Nanobody substitutions at the surface of a Micrococcales Dabb family protein

The starting design is a 121-residue nanobody (VHH) that lays its CDR3 along a strand of its target, a Dabb family protein from Micrococcales. The structures and binding effects described here may be plausible, but all are computed and none is measured.

Target sequence: MTAVRHTVAFALPHPPDSAEEAAFLADARRLATIPGVEGFVVLRADGGELPLALSMEFADRDAYAAYDADPLHRDFVERRWLPTVTAFQEADFAVVPPPSALG

Starting binder sequence: QVQLQESGGGLVQAGGSLRLSCAASGRTFDDYQSGWYRQAPGKERELVATIIEGHPNIYADSVRGRFTIARDNAKNTVYLQMNSLNPEDTAVYYCNAWVSEDGTIVFYAYWGQGTQVTVSS

The two are predicted to dock like this:
Amino acid sequence: MTAVRHTVAFALPHPPDSAEEAAFLADARRLATIPGVEGFVVLRADGGELPLALSMEFADRDAYAAYDADPLHRDFVERRWLPTVTAFQEADFAVVPPPSALG
Amino acid sequence: QVQLQESGGGLVQAGGSLRLSCAASGRTFDDYQSGWYRQAPGKERELVATIIEGHPNIYADSVRGRFTIARDNAKNTVYLQMNSLNPEDTAVYYCNAWVSEDGTIVFYAYWGQGTQVTVSS
């Protein structure tokens, strides 16, 4: 099984550090409570046109699929993501494990 | 640039039907997702229906069974068929689409100007 890192860069119509941005990000952080989500982070870009990102990891594709179908995730998508996000780019990665220290 | 134009709104009696259209212009596009939203006075804009290529359509609970979203790719148009309308459906209806421009993998949201639907008792 290969771990998957799911990252979505995105833009909001709200100014950085605004109350509206903070509320969106607070709702997004609740996604970290969904079973199978590991290493959840909220990020600001160091340049480029998409100033924000969510990134999280799953042990395998089955855990990722369960997250995608989870009611909390679908509620966030329907109630917050779709009405608010102005642009996004999704990137999913298979994790490349480090080489063995003895190998 | 992509422009979205809604049409088909108007005044209708409770129990009646309307069909909204959202025509895209500017370019032929591969949209990731298209949808209809509505906003009543004093309320937040809410999702009504969304269509995603290769996935089941999504409907708000309040409209499930009464509204149907469909896409006609040949006409570059998304439709919302609204049946069994009631006064609580009164709102401005907006369409949107996420469109990838010039072969990029970044999707940008485009919104129409809105069309008024008024359901009288």

Residues are numbered sequentially along each chain, without an antibody numbering scheme. In CDR3, binder F107 and A109 make backbone hydrogen bonds with target F88 and T86, in the manner of neighboring strands in a sheet. Binder I105 rests against target Q89, V106 against L50 and Q89, and Y108 lies on A87 while hydrogen bonding to E49.

Beside the strand, binder Y32 meets target F88, Y37 meets the loop residue L82, and W98 touches both. Binder L47 and I58 lean on E78 in a target helix. Each trial modifies the reference, meaning the best design so far, and is judged against it.

In trial 1, the binder with I105T is predicted to outbind the reference by a wide margin. The isoleucine in CDR3 only rests against target Q89, whereas threonine forms a hydrogen bond with it. Threonine keeps the beta-branched shape that suits an extended backbone and adds a hydroxyl, so the gain probably comes from giving the polar glutamine a polar partner at close range. T105 is carried forward.

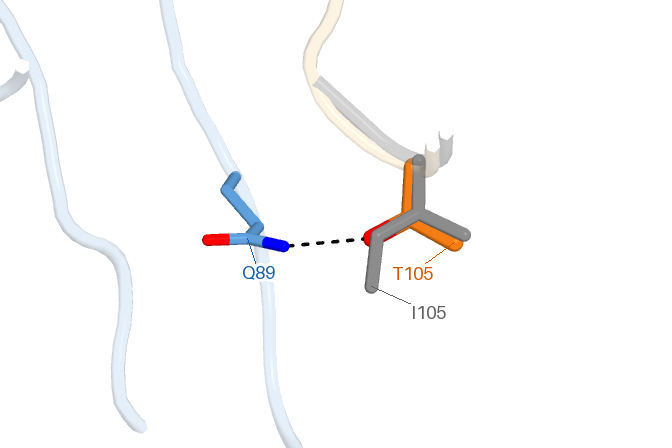
I105T beside target Q89, with the old side chain in gray, the new one in orange and the target in blue. Only one of the repeated predictions is pictured each time, with dashes for its possible hydrogen bonds; the text counts only contacts that most of the models share.

In trial 2, W98F reinforces the predicted interaction. In the reference, this CDR3 tryptophan lies along target V85, T86, A87 and F88. Phenylalanine keeps V85 and F88, gives up the residues between them and reaches L82, which suggests that the smaller, wholly nonpolar ring fits this hydrophobic cluster better. Elsewhere on the binder, Q33 takes up contact with target L82 as Y37 loses it, and H55 settles against target D68 with a hydrogen bond. These shifts may share in the gain, and F98 is kept.

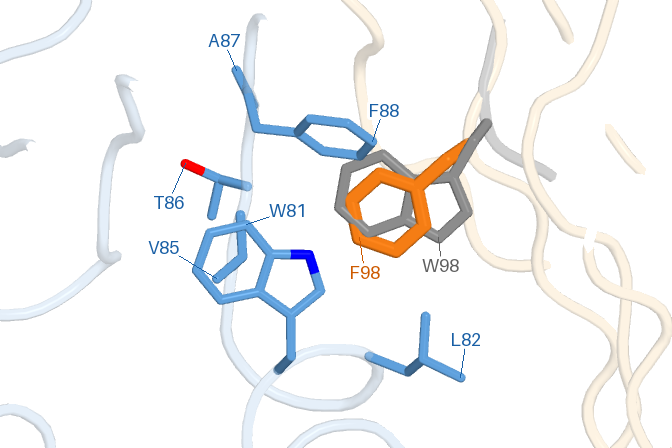
W98F with target W81, L82, V85, T86, A87 and F88.

Trial 3 enters Y32W, P56V, F107Y and Y108R together, and the predicted effect is favorable for binding. In CDR1, the larger W32 extends the tyrosine's contact with target F88 to W81 and L82. In CDR3, R108 replaces a hydrogen bond to target E49 with a salt bridge, while giving up the tyrosine's packing against E49 and A87. Y107 preserves the backbone bond and side-chain contact with F88. In CDR2, P56 only grazes target R74 and V56 has no persistent partner, while H55 loses its packing against D68 but keeps the hydrogen bond.

Wider hydrophobic coverage and the charge pair are both plausible sources of the gain, though no single substitution can be credited. All four pass into the new reference.

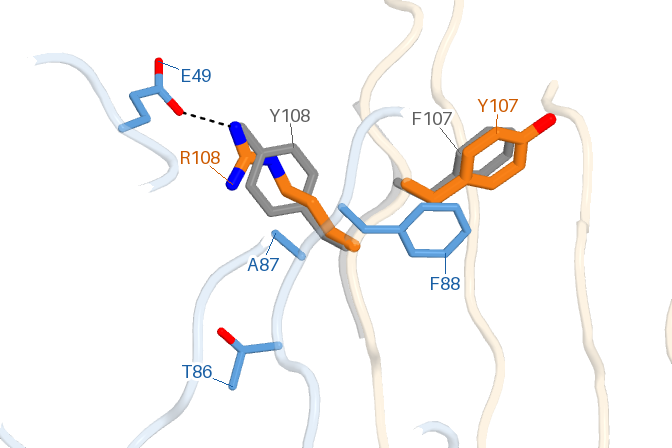
F107Y and Y108R with target E49, T86, A87 and F88.

In trial 4, the binder carrying I52F shows a loss of predicted affinity in comparison to the reference. The CDR2 isoleucine only brushes target V77 and L82, and phenylalanine makes fuller contact with L82. An added hydrophobic contact would normally help, so the contacts do not explain this result. I52 stays.

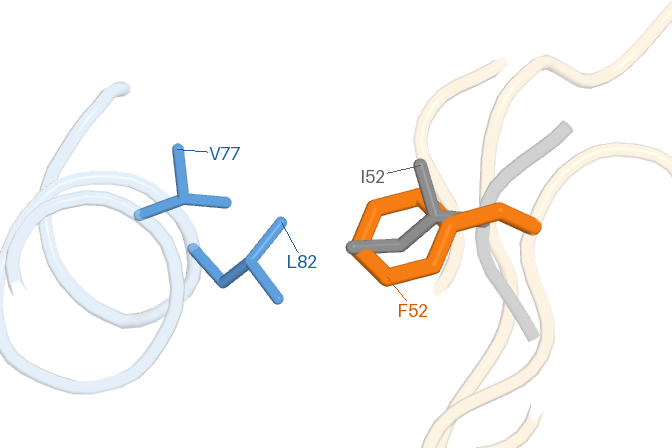
I52F near target V77 and L82.

Trial 5 makes T105R, and predicted binding deteriorates sharply versus the reference. The threonine's hydrogen bond to target Q89 disappears, and arginine merely skims F88 and Q89. Binder W32 also comes away from W81, L82 and F88. New contacts do not compensate: binder T50 meets target L82, V56 makes a backbone hydrogen bond to R74, and N96 bonds to the backbone of L82. Polarity alone seems insufficient at position 105, where a short side chain places its hydroxyl within reach of the glutamine. T105 is retained.

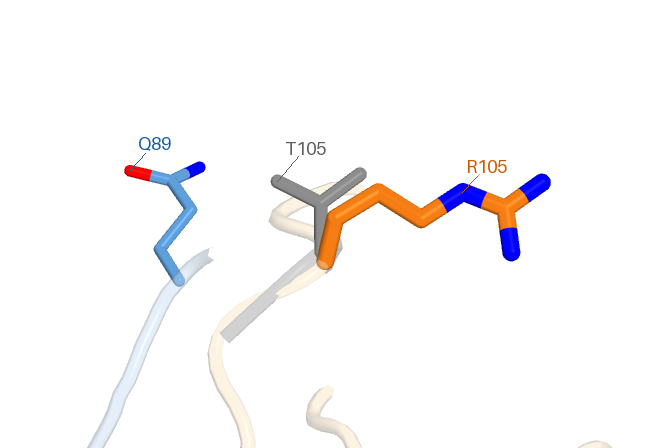
T105R beside target Q89.

As for I52L in trial 6, this binder is predicted to hold the target far more loosely. Leucine loses even the isoleucine's faint contact with target V77 and L82, and binder W32 parts from W81 and L82. The two side chains are the same size but branch at different carbons, so the shape of I52 may help support the surrounding binder surface. The substitution is dropped.

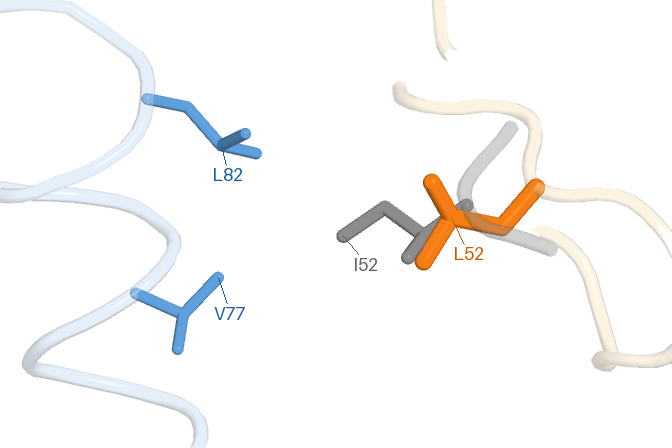
I52L near target V77 and L82.

In trial 7, the binder with T50I is predicted to underperform the reference badly. The CDR2 threonine is at the edge of contact with target L82. Isoleucine presses against that leucine, but binder W32 loses target W81. Extra bulk here may disturb how the neighboring residues sit, although so small an exchange of contacts hardly accounts for so large a loss. T50 stays.

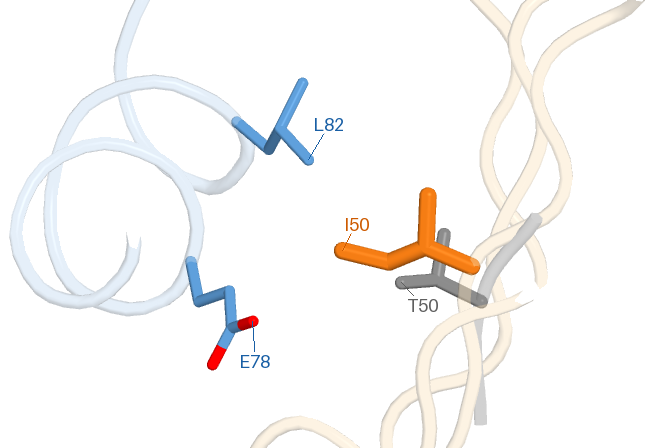
T50I with target E78 and L82.

In trial 8, Y107L severely undermines the predicted interaction. Leucine keeps the backbone hydrogen bond to target F88 and still lies against it, so the position itself looks little changed. The difference appears at binder W32, which loses W81, L82 and F88. One reading is that the aromatic ring at 107 helps hold the tryptophan against the target, a job that backbone pairing cannot do. Y107 is kept.

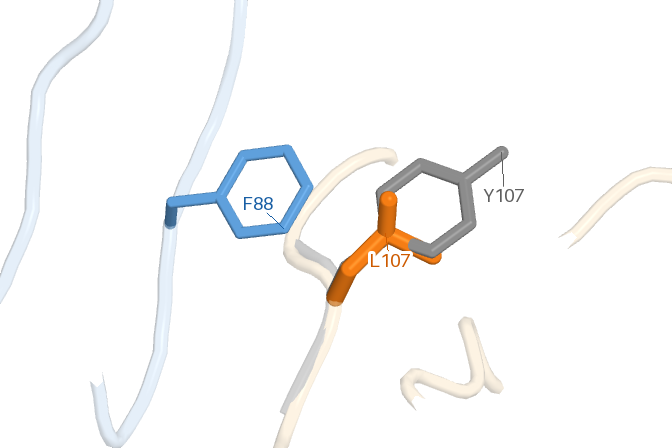
Y107L against target F88.

Trial 9 combines I52V, F98L, Y107S and A109L, with a predicted effect that is strongly unfavorable for binding. V52 drifts from target V77 and L82 to glancing contact with R74 and E78. L98 retains only F88 from the phenylalanine's hydrophobic cluster, while L109 reaches the vacated L82 and V85 and no longer rests its side chain on T86. S107 still touches F88, and the backbone bonds at 107 and 109 survive.

Binder W111 gains target P83, but W32 loses its hold on W81, L82 and F88. Removing two aromatic rings may dismantle more than L109 can replace, although the blame cannot be divided among the four substitutions. None is kept.

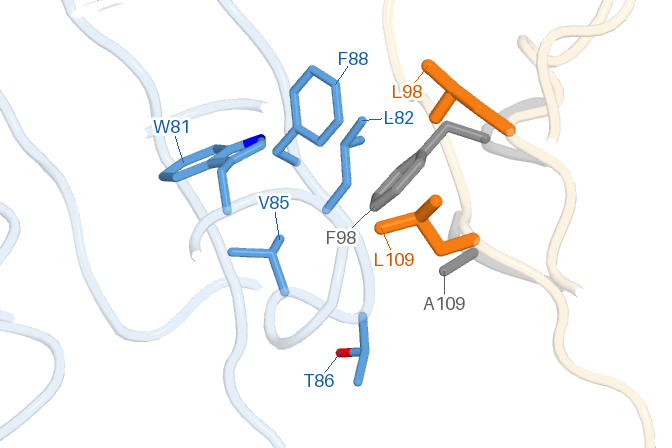
A109L and F98L with target W81, L82, V85, T86 and F88.

In trial 10, the binder carrying I52T, T105Y, Y107G and A109V shows a steep fall in predicted affinity compared with the reference. The modelled complex is too uncertain for new contacts to be read. The set removes the threonine that bonds to target Q89, puts flexible glycine opposite F88, adds bulk opposite T86 and makes position 52 more polar. Disturbing so much of the strand pairing could explain the result, but no individual cause is established. The reference stands.

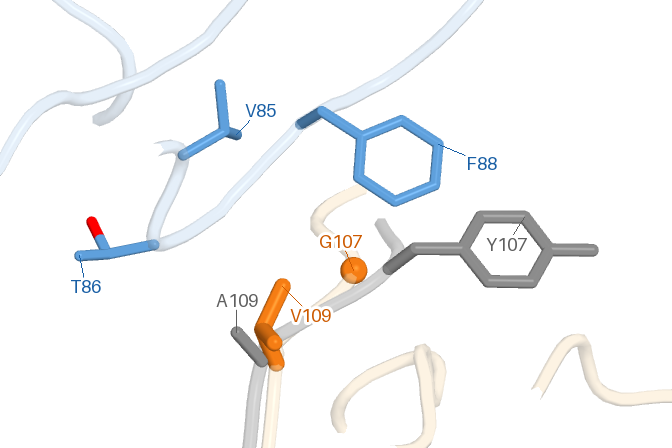
A109V and Y107G with target V85, T86 and F88.

Trial 11 makes Y107N, and predicted binding deteriorates versus the reference. Asparagine preserves the backbone bond and contact with target F88, yet binder W32 loses W81 and L82. Meanwhile binder T50 gains target E78 and L82, and N96 bonds to the backbone of L82. The loss is milder than with leucine, perhaps because of these contacts and because W32 still reaches F88. Both results suggest that the tyrosine ring offers something beyond hydrophobicity, and Y107 remains.

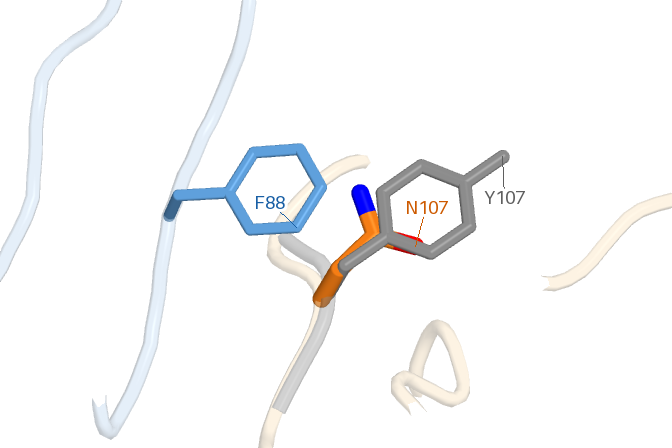
Y107N against target F88.

With F98Y, T105A, V106S and Y107V in trial 12, the binder is predicted to bind much more loosely. No reliable arrangement of the complex emerges, so only the old contacts offer clues. The set brings a hydroxyl to the ring facing target L82, V85 and F88, removes the hydroxyl that bonds to Q89, shrinks the neighboring valine and takes away the ring at 107. Any of these could contribute, and all are discarded.

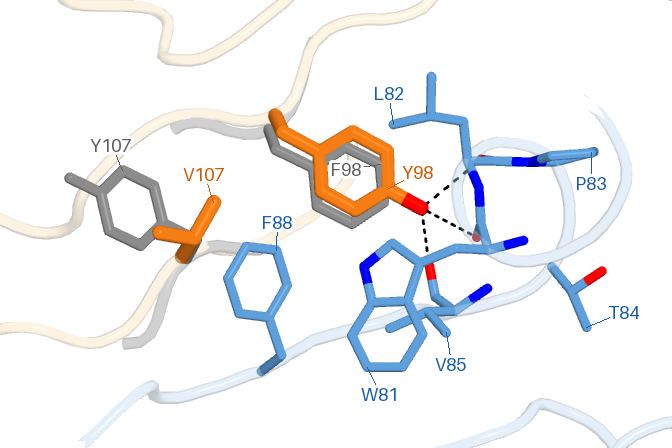
F98Y and Y107V with target W81, L82, P83, T84, V85 and F88.

In trial 13, the binder with H55G is predicted to fall far short of the reference. Glycine has no side chain to replace the CDR2 histidine's hydrogen bond to target D68, and it makes no lasting contact. Binder W32 also leaves W81, L82 and F88, while W111 picks up P83. The histidine may tether this side of the nanobody to the target helix, or glycine may make the loop too flexible. H55 is retained.

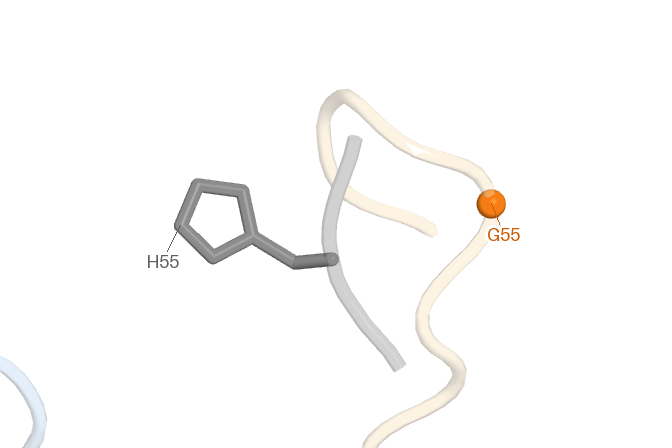
H55G, with the earlier binder superimposed on the new pose and no target residue near enough to appear.

In trial 14, the combination of W32L, I52V, I58V and Y107N greatly undermines the predicted interaction. L32 keeps none of the tryptophan's contacts with target W81, L82 and F88, and V52 is also out of regular contact. V58 sits more firmly against E78 than the isoleucine does, N107 maintains its backbone bond and contact with F88, and binder W111 gains P83. The outcome is consistent with a need for a broad ring at 32, but Y107N is already unfavorable alone and the other effects are not separated. None is adopted.

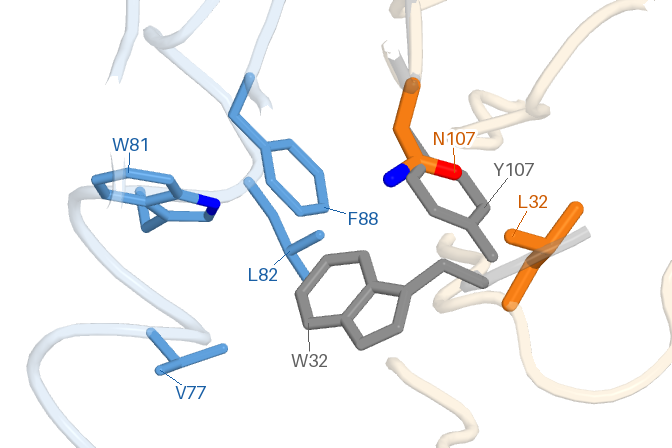
Y107N and W32L with target V77, W81, L82 and F88.

Trial 15 enters F98Y alone, and its predicted effect on binding is strongly unfavorable. Tyrosine keeps the phenylalanine's contacts with target L82, V85 and F88 and adds hydrogen bonding to the backbone of W81, L82 and V85. The contacts therefore look better and do not explain the loss. Possibly the hydroxyl crowds the site, or costs more to strip of water than those bonds repay. F98 stays.

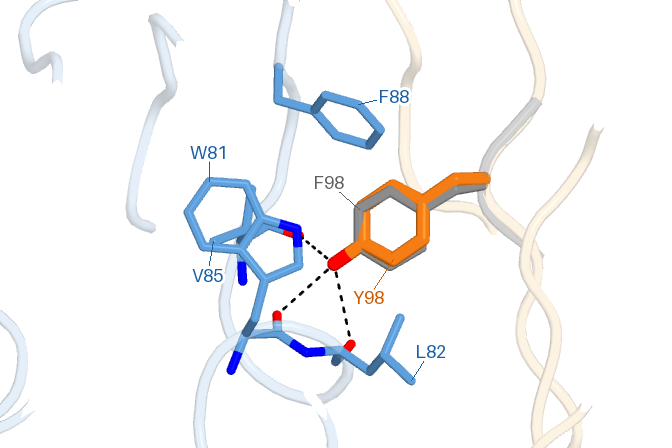
F98Y among target W81, L82, V85 and F88.

In trial 16, the binder carrying V106Q shows lower predicted affinity than the reference. Glutamine keeps the valine's contact with target Q89 and also reaches L50, without gaining a hydrogen bond. The contacts give no clear reason for the loss, though a compact, beta-branched valine may hold this stretch of CDR3 in its extended shape better than a flexible glutamine. V106 is kept.

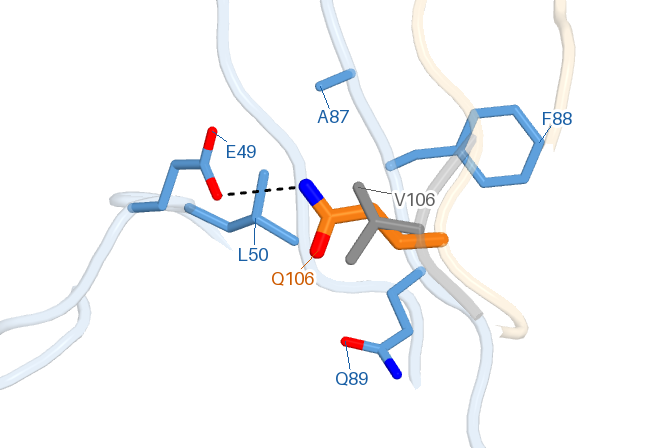
V106Q with target E49, L50, A87, F88 and Q89.

Trial 17 makes F98L alone, and predicted binding deteriorates markedly versus the reference. Leucine still touches target L82 and F88 but misses V85, and binder W32 loses W81, L82 and F88. Binder T50 gains L82, N96 bonds to that residue's backbone and W111 meets P83, without making up the deficit. Taken with the tryptophan and tyrosine results, this suggests a site that favors a flat, nonpolar ring of phenylalanine's size. F98 remains.

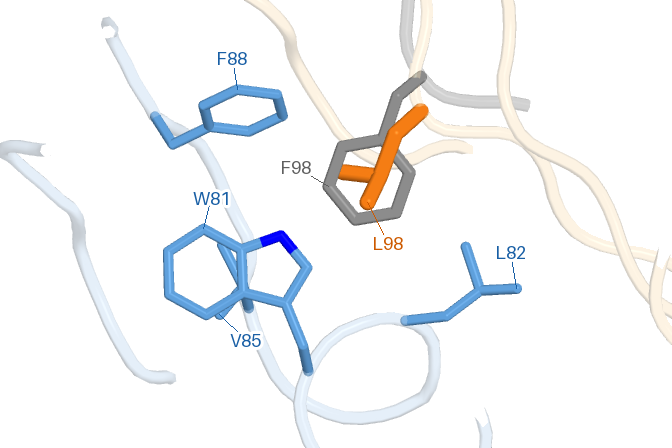
F98L among target W81, L82, V85 and F88.

As for Q33S, I52F, H55G and E101L in trial 18, this binder is predicted to bind more loosely than the reference. S33 retains only a trace of the glutamine's contact with target L82, and G55 gives up the hydrogen bond to D68. F52 makes fuller contact with V77 and L82, binder T50 gains L82, and position 101 has no consistent partner before or after. The loss is smaller than with H55G alone, and W32 stays engaged, so the cost of removing the histidine seems to depend on the rest of the binder. The set is not kept.

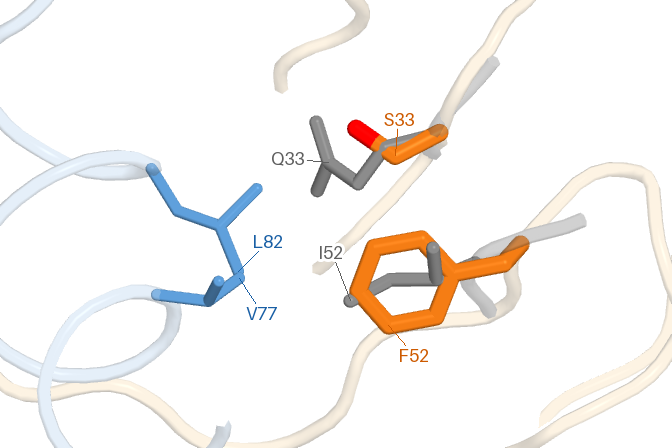
I52F and Q33S near target V77 and L82.

The best design overall is the one from trial 3, carrying Y32W, P56V, W98F, I105T, F107Y and Y108R. Its predicted binding is far better than that of the starting design, and its interface is modelled with confidence.

Final binder sequence: QVQLQESGGGLVQAGGSLRLSCAASGRTFDDWQSGWYRQAPGKERELVATIIEGHVNIYADSVRGRFTIARDNAKNTVYLQMNSLNPEDTAVYYCNAFVSEDGTTVYRAYWGQGTQVTVSS

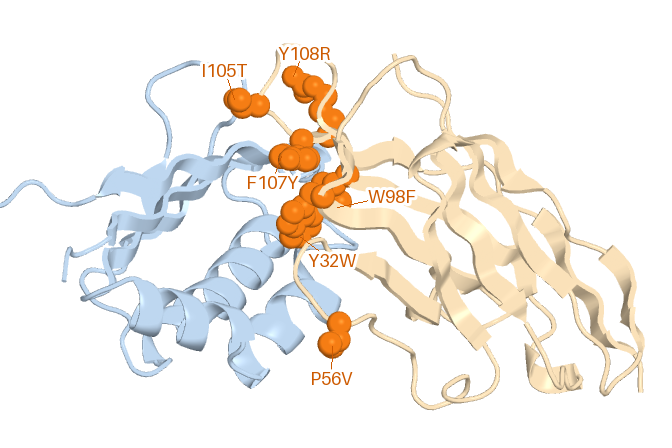
The whole final complex, with the target in pale blue, the binder in pale orange and the side chains that differ from the start as orange spheres.

For this target, the predictions favor a CDR3 paired with the exposed strand, with binder positions 107 and 109 bonding through their backbones to target F88 and T86. Along that stretch they favor a short hydroxyl-bearing threonine at 105 for target Q89, a compact valine at 106 and an aromatic tyrosine at 107. Arginine at 108 complements target E49, though its benefit is seen only in combination.

The hydrophobic patch of target W81, L82, V85 and F88 is best served in these models by phenylalanine at binder position 98 and a broad tryptophan at 32, the latter also introduced only as part of a group. Around the patch, binder Q33 touches L82, L47 rests on E78 and H55 supplies a hydrogen bond to D68.

The predictions argue against tryptophan, tyrosine or leucine at 98, arginine at 105, glutamine at 106, loss of the ring at 107 and glycine at 55. They also favor leaving binder T50 and I52 alone, despite how lightly these touch the target. Many of the losses coincide with W32 slipping off the patch, and added contacts elsewhere do not recover them, so the predictions favor keeping that aromatic cluster seated over simply enlarging the interface.